Fitting a nanobody to the strand edges of a metallophosphoesterase

A site built from strands and loops poses two chemical problems at once: exposed backbone groups need hydrogen-bond partners, while the nonpolar side chains between them need cover from water. The target here is a metallophosphoesterase family protein from Thomasclavelia saccharogumia, and the binder is a nanobody. Nothing here was made or tested; structures and outcomes alike are computed.

Target sequence: MKKIVIISDTHDVLRDEVIKELNTCDLIFHAGDFVKEEIYQQLQKIAPIIAVKGNNDKFDLPEELNCEIAGHKFYLTHQKKNVQNVDFYIFGHSHRYLEQKIDNTYYLNPGSCGRRRFSLPLTYMILYIDKNNYYVVRREIKR

Starting binder: QVQLQESGGGLVQAGGSLRLSCAASGNRSKLILMGWYRQAPGKEREFVAAIVWEGSARYADSVKGRFTISRDNAKNTVYLQMNSLKPEDTAVYYCASSLGDYWGQGTQVTVSS

Structure prediction before any mutation:
């Protein structure tokens, strides 16, 4: 199976627990809000990264992106938009972790693994996937 | 729906260089993540390098500093520049899209001592 680490809303913070996880992944999805381009540049050195622009990003990234990985269709955007005909709908913005399947689409928000926001936990997501099977693992950074 | 065609393999002396090319066709969403893999005789296929549409790249530890992956999105072509070649780099090199959803037929690279 392929290991895809899904992160979002890092907001100038790249924590050691995340870096350690990323060193063994095949691909990073980042749903936006890096804020500092330096975070994006650091991630690029660790693994291939497919990323979209968040509302606080000022450097060049696409607003939304469609890709196909492991025979599955992915849609990435920062703020949730209209329904897409895809297998995985990845978004961020709210800093709230979400796994929800509606019809044939799995909606995934990894939450924020960067800057803590009051009572919200720091989280990220691991998608293990191949052509026929997948599963999602929630990780929480206890700080 | 995706076609991948490798070229540029051959016989080269140790310390030499080769440049592999992968001409790709198909839907852009299937070509966002491209990579090179290799398979030596009697061994499993192994990861060499990957590149995302925007240019983010990753390398296997065994080739870091010697190999460079690049892409020309206007030509839908991915390249592998291989420098300081060693006999252990001898393998069939495969172009792949989307972590191996689609494969080319491979190109032989043979590095003689």
């Amino acid at each position: 199976m392929k290991k895809i680490v899904i992160i979002s809303d890092t907001h100038d913070v790249l924590r050691d627990e995340v870096i350690k996880e990323l060193n063994t992944c095949d691909l990073i999805f980042h749903a936006g809000d890096f804020v500092k381009e330096e975070i994006y540049q650091q991630l690029q050195k660790i693994a291939p990264i497919i990323a979209v622009k968040g509302n606080n990003d000022k450097f060049d990234l696409p607003e939304e992106l469609n890709c196909e990985i492991a025979g599955h269709k992915f849609y990435l955007t920062h703020q949730k938009k209209n329904v897409q005909n895809v297998d995985f709908y990845i978004f961020g913005h709210s800093h709230r972790y979400l796994e929800q399947k509606i019809d044939n689409t799995y909606y995934l928000n990894p939450g924020s693994c960067g800057r803590r926001r009051f009572s919200l936990p720091l989280t990220y997501m691991i998608l293990y996937i191949d052509k026929n099977n997948y599963y999602v693992v929630r990780r929480e950074i206890k700080r | 729906q995706v076609q991948l065609q490798e070229s540029g393999g051959g016989l080269v002396q140790a310390g030499g260089s080769l440049r592999l090319s992968c001409a790709a066709s198909g839907n852009r969403s299937k070509l966002i993540l491209m990579g090179w893999y290799r398979q030596a005789p009697g061994k499993e296929r192994e990861f060499v390098a990957a590149i995302v549409w925007e240019g983010s790249a990753r390398y296997a530890d065994s080739v870091k500093g010697r190999f460079t992956i690049s892409r020309d999105n206007a030509k839908n072509t991915v390249y592998l520049q291989m420098n300081s070649l060693k006999p252990e780099d001898t393998a069939v090199y495969y172009c792949a899209s989307s972590l191996g959803d689609y494969w080319g037929q491979g190109t032989q690279v043979t590095v003689s001592s």

Numbering is sequential along each chain, not by an antibody scheme. Each step mutates the template, meaning the best design so far, and is compared with it. Mutations are always in the binder, mainly in its three binding loops, CDR1 to CDR3.

What is the net effect of S98F, in CDR3, where serine hydrogen-bonds to the backbone of target Glu68 and rests against Ile69? A large predicted loss in binding. Phe98 lies against target Pro48 instead. The ring cannot replace the hydroxyl's bond, and its bulk probably displaces the loop.

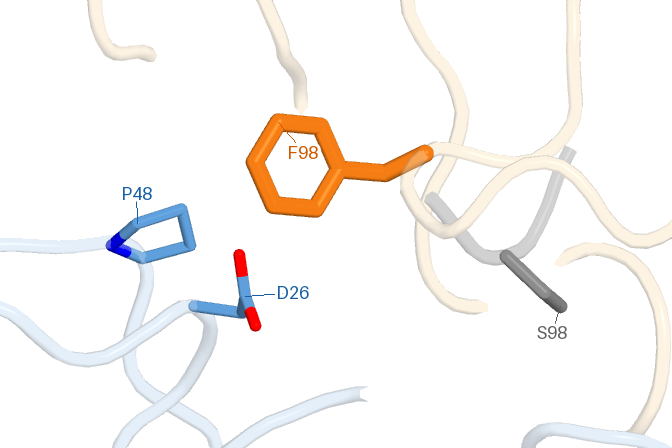
S98F near target Asp26 and Pro48, with the old side chain gray, the new one orange and target residues blue. Each close-up shows one of several predicted models, with close polar atoms joined by dashes; the text goes by what most predictions agree on, which may be fewer bonds.

Is the complex more or less stable with S29N and D101E? Ser29, in CDR1, pairs backbones with target Glu68 and touches Asn66 and Cys67; Asp101, in CDR3, bonds to the backbone of target Ala70 and Gly71. Predicted stability is about equal, so the template stays. Asn29 keeps serine's contacts, while the longer Glu101 trades its backbone bonds for a salt bridge with target Lys131, perhaps an even exchange.

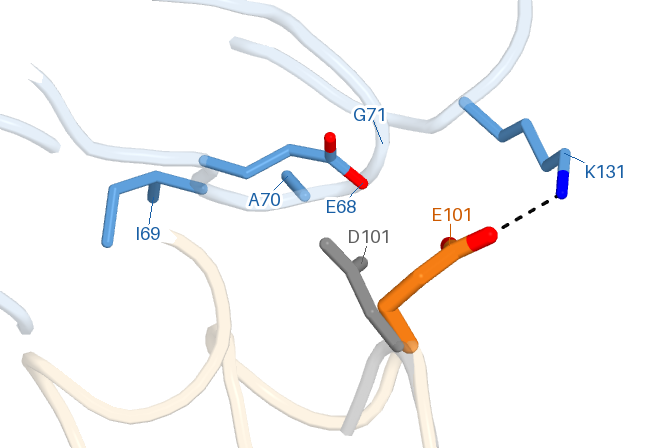
D101E with target Ala70, Gly71 and Lys131.

Does S29P, at that backbone pairing with target Glu68, improve affinity? No, predicted affinity drops sharply, and the model finds no reliable placement. Proline has no amide hydrogen and restricts the backbone, either of which could break the pairing.

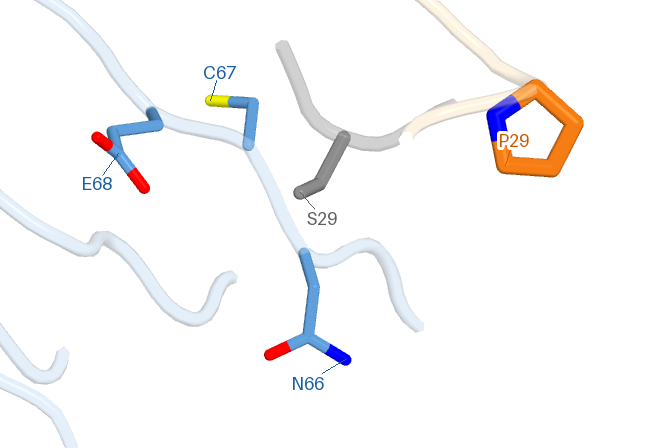
S29P beside target Asn66, Cys67 and Glu68.

What is the net effect of S29R, K30R, V52M and A57S? Ser29 and Lys30 meet target Glu68; in CDR2, Val52 touches target Ile50 and Ala57 grazes Gln44. A net loss is predicted. Arg30 forms a salt bridge with Glu68 and Met52 spreads over target Pro48 to Ile50, but Arg29 sits near the like charge of target Lys73. Repulsion or crowding may outweigh the gains.

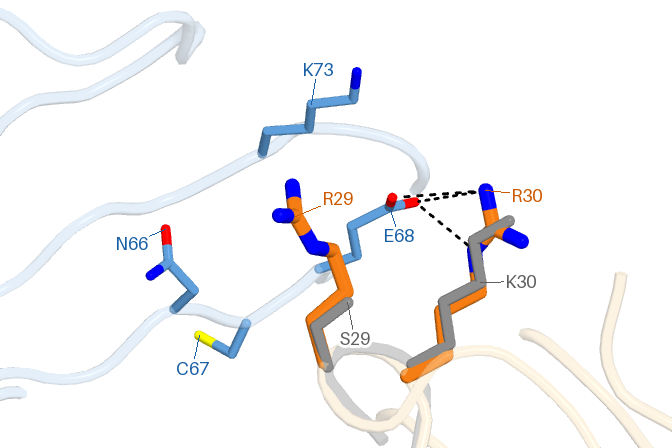
S29R and K30R with target Glu68 and Lys73.

Would L33F, S56I, L99V and Y102L make the complex more or less stable? Leu33 rests on target Pro48 and Leu99 on Lys2 and Asp26, while Ser56 and Tyr102 only brush the target. Much less stable, the model predicts, with no dependable pose. Reshaping both leucines may spoil the fit, but no single mutation can be blamed.

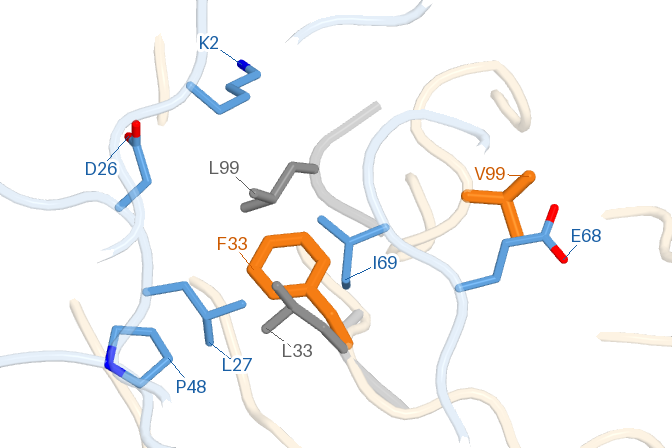
L33F and L99V near target Lys2, Asp26 and Pro48.

Do S29G, K30N, I32V and S98Y improve affinity? Ser29, Lys30 and Ser98 all meet target Glu68, and Ile32 covers target Ile50 and Cys67. No, predicted affinity falls steeply, and the placement is uncertain. Tyr98 repeats the aromatic substitution of the first step, making it a plausible cause.

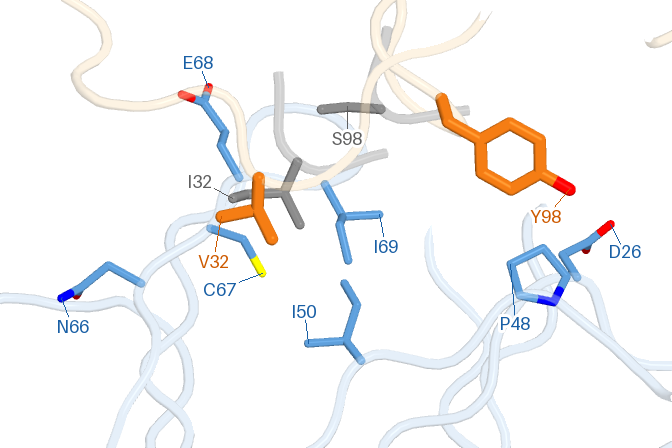
I32V and S98Y with target Ile50, Cys67 and Glu68.

What is the net effect of I32L and R58M? Ile32 lies on target Ile50 and Cys67; Arg58, in CDR2, bonds to the backbone of target Ile46 and touches Ala47 and Pro48. A net gain is predicted, and this becomes the template. Leu32 keeps the same partners, while Met58 gives up the bond and lies along Ile46, Ala47 and Pro48. Better nonpolar fit at either position could be responsible.

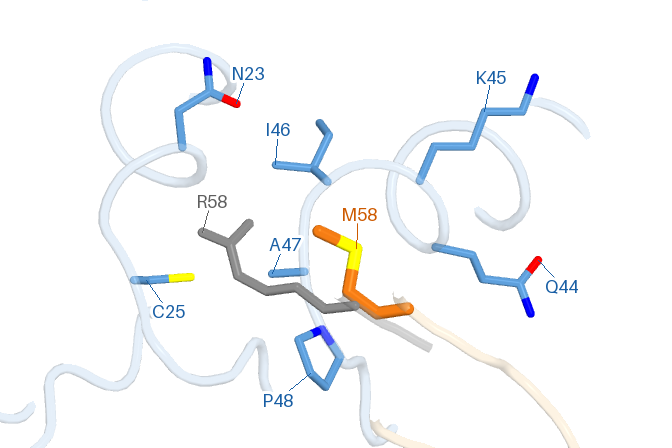
R58M with target Ile46, Ala47 and Pro48.

Is the complex more or less stable with L33R, V52Y, S98K and L99W? Leu33 and Val52 now make only glancing contact, Ser98 bonds to target Glu68, and Leu99 meets target Lys2 and Leu27. Far less stable, by prediction, with no credible pose. Every replacement is larger, and two bring charge toward nonpolar surface, so crowding and the cost of shedding water are both plausible.

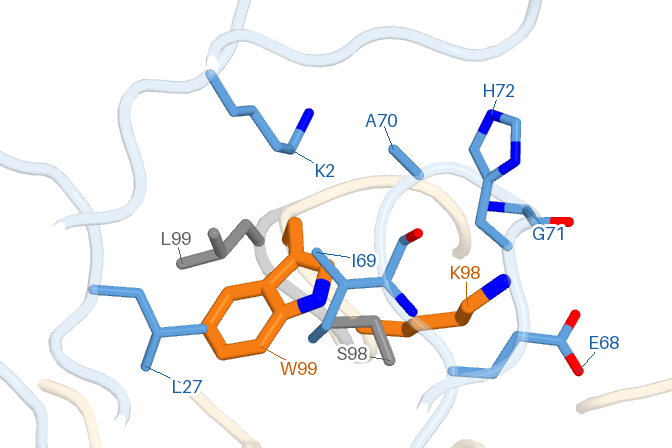
L99W and S98K near target Lys2, Leu27 and Glu68.

Does M58E, replacing the methionine along target Ile46, Ala47 and Pro48, improve affinity? No, predicted affinity drops. Glu58 loses touch with Ile46, and a carboxylate probably suits this patch of hydrocarbon and backbone carbonyls poorly. A new salt bridge from binder Lys30 to target Glu68 does not make up for it.

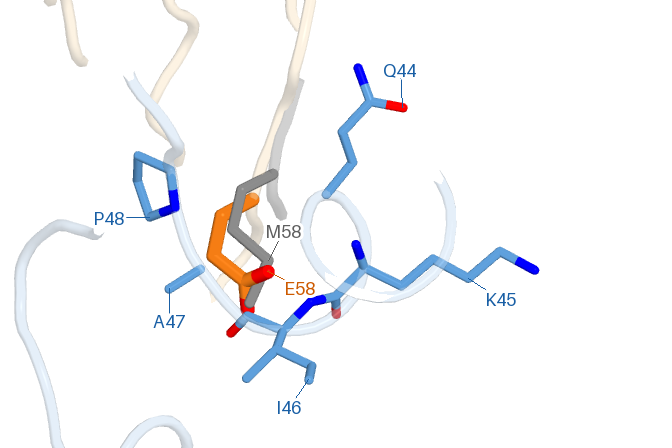
M58E with target Ile46, Ala47 and Pro48.

What is the net effect of V52A, where valine just skims target Ile49 and Ile50? A predicted gain, and the mutation is carried forward. Ala52 settles on target Pro48, binder Leu33 reaches Pro48 and Ile69, and binder Ser56 bonds to the backbone of target Ile49. The smaller side chain seems to let its neighbors approach more closely.

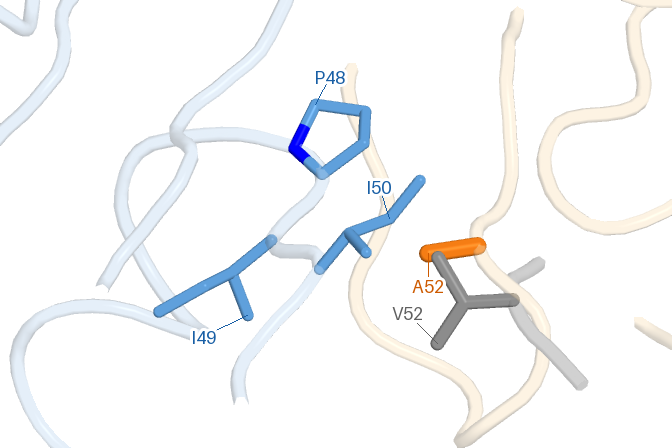
V52A with target Pro48, Ile49 and Ile50.

Would S98F make this template's complex more or less stable, with serine still bonded to target Glu68 and touching Ile69? Much less stable in the model, which cannot place the binder with confidence. The intervening mutations apparently leave the need for a small polar residue here unchanged.

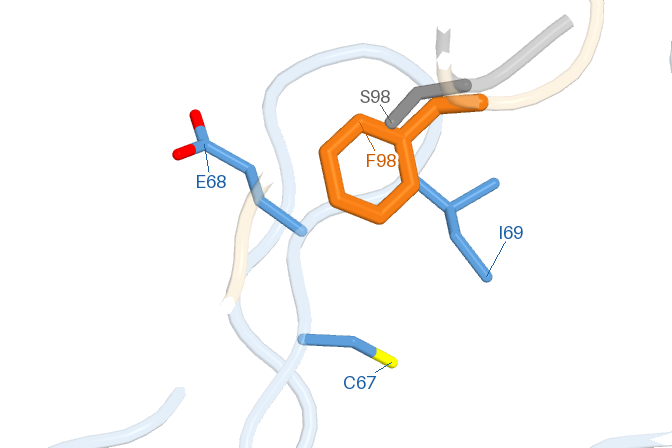
S98F with target Cys67, Glu68 and Ile69.

Do E54G, A57T, M58R and D101T improve affinity? Glu54 bonds to target Gln44, Ala57 makes little contact, Met58 touches target Asp26, Ala47 and Pro48, and Asp101 bonds to the backbone of target Ala70 and Gly71. Yes, predicted affinity improves, and all four enter the template. Arg58 now bonds to the backbone of target Asn23, and Thr101 keeps aspartate's bonds. Binder Ser98 adds backbone pairing with Ala70, and binder Tyr102 bonds to target Glu68. Removing negative charge near an acidic target residue may help, but the credit cannot be divided.

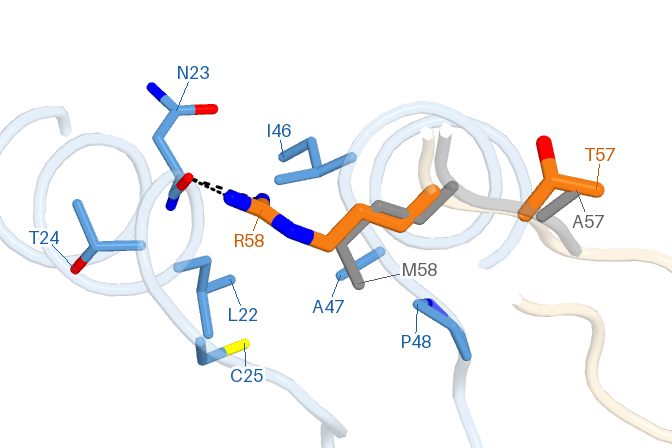
M58R and A57T near target Asn23, Ala47 and Pro48.

What is the net effect of S56T, where serine touches target Gln44 and Pro48 and bonds to the backbone of Ile49? A large predicted loss. Thr56 keeps the bond, but its packing shifts from Pro48 to Ile49. The extra methyl may crowd a tight spot, though the contacts hardly explain so large an effect.

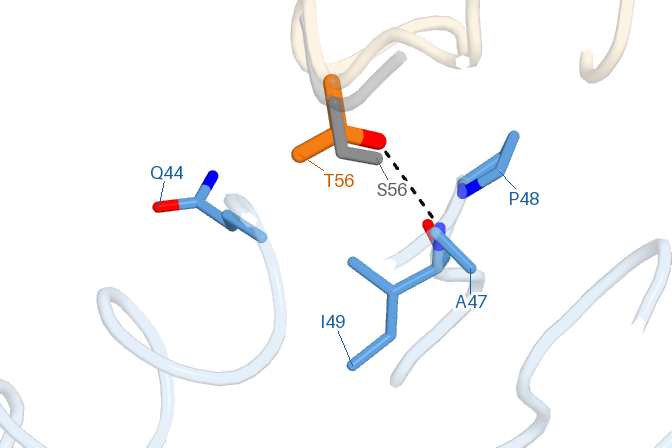
S56T with target Gln44, Pro48 and Ile49.

Is the complex more or less stable with S29A, L32D, T101K and Y102L? Ser29 and Tyr102 bond to target Glu68, Leu32 covers target Cys67, and Thr101 bonds to target Ala70 and Gly71. It is predicted to be far less stable, with no trustworthy pose. Asp32 would put charge on a nonpolar patch, and Leu102 lacks tyrosine's hydroxyl; either could contribute.

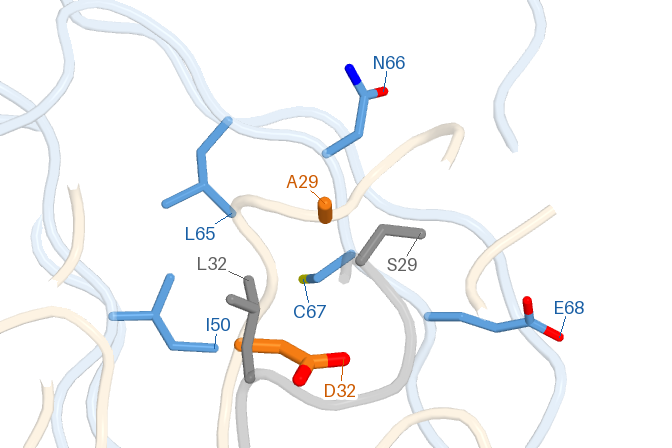
L32D and S29A near target Ile50, Cys67 and Glu68.

Does A52V, replacing the alanine on target Pro48, improve affinity? No, predicted affinity drops, although Val52 touches target Ile49 as well. This mirrors V52A and suggests that close approach matters more here than added contact.

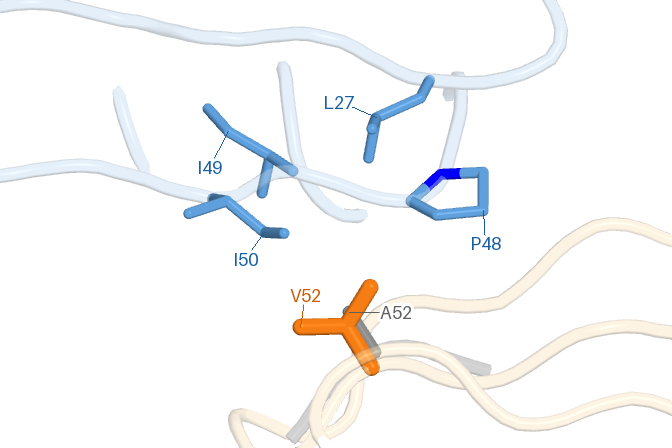
A52V with target Pro48, Ile49 and Ile50.

What is the net effect of K30S, L33V, G54N and T101D? Lys30 forms a salt bridge with target Glu68, Leu33 touches target Leu27, Pro48 and Ile69, Gly54 grazes Gln44, and Thr101 bonds to Ala70 and Gly71. No net effect is predicted, so the template stays. Ser30 hydrogen-bonds to Glu68, Val33 covers target Pro48 and Ile50, and Asp101 keeps threonine's bonds. Asn54 bonds to target Tyr40, Gln44 and Ile49, perhaps offsetting the lost salt bridge and packing.

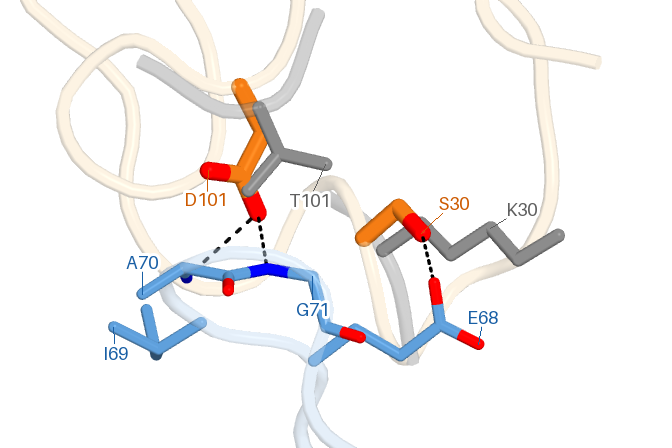
T101D and K30S with target Glu68, Ala70 and Gly71.

Would K30R, S56L, L99F and T101D make the complex more or less stable? Lys30 pairs with target Glu68, Ser56 bonds to target Ile49, Leu99 nestles among target Lys2, Ile4, Asp26 and Ile69, and Thr101 bonds to Ala70 and Gly71. Much less stable, the model predicts. Arg30 and Asp101 preserve their links, but Leu56 loses the backbone bond and Phe99 trades Ile4 for Leu27. Binder residues 33, 52 and 58 also lose contacts, suggesting that the added bulk pries the surfaces apart.

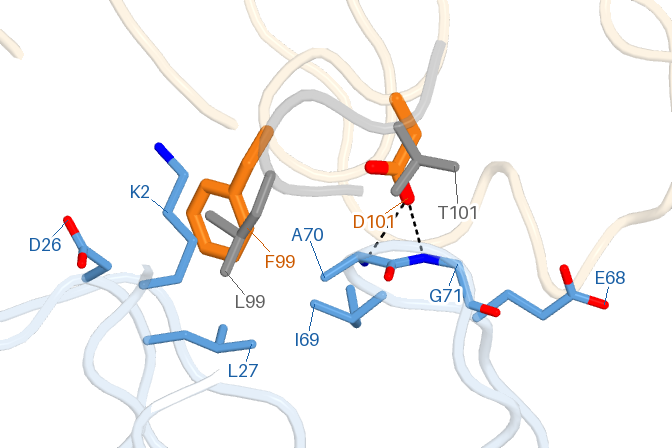
L99F and T101D near target Lys2, Leu27 and Ala70.

The best design overall carries I32L, V52A, E54G, A57T and D101T, with arginine restored at position 58. It is predicted to bind far better than the starting design, and its interface is modelled with confidence.

Final binder: QVQLQESGGGLVQAGGSLRLSCAASGNRSKLLLMGWYRQAPGKEREFVAAIAWGGSTRYADSVKGRFTISRDNAKNTVYLQMNSLKPEDTAVYYCASSLGTYWGQGTQVTVSS

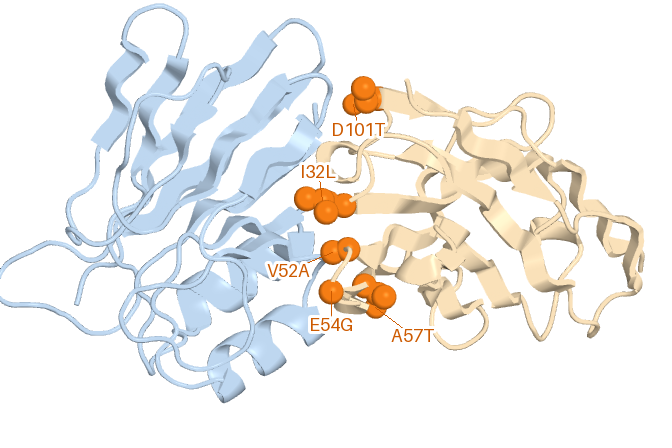
The final complex, with the target pale blue, the binder pale orange and side chains that differ from the start as orange spheres.

What does this target want from a binder? The predictions favor hydrogen bonds to its backbone, made by compact residues. Along target Glu68 to Gly71, that means serine at binder position 98, threonine or aspartate at 101, and a residue at 29 able to pair backbones, while Lys30 and Tyr102 engage Glu68. Around target Pro48 and Ile49, they favor alanine at 52, serine at 56, and arginine or methionine at 58. Leucines at 32, 33 and 99 supply the nonpolar cover, though evidence for them comes only from combined mutations. The predictions argue against proline at 29, aromatic rings at 98, glutamate at 58 and extra bulk at 52 or 56, and, less firmly, against charge at the leucine positions.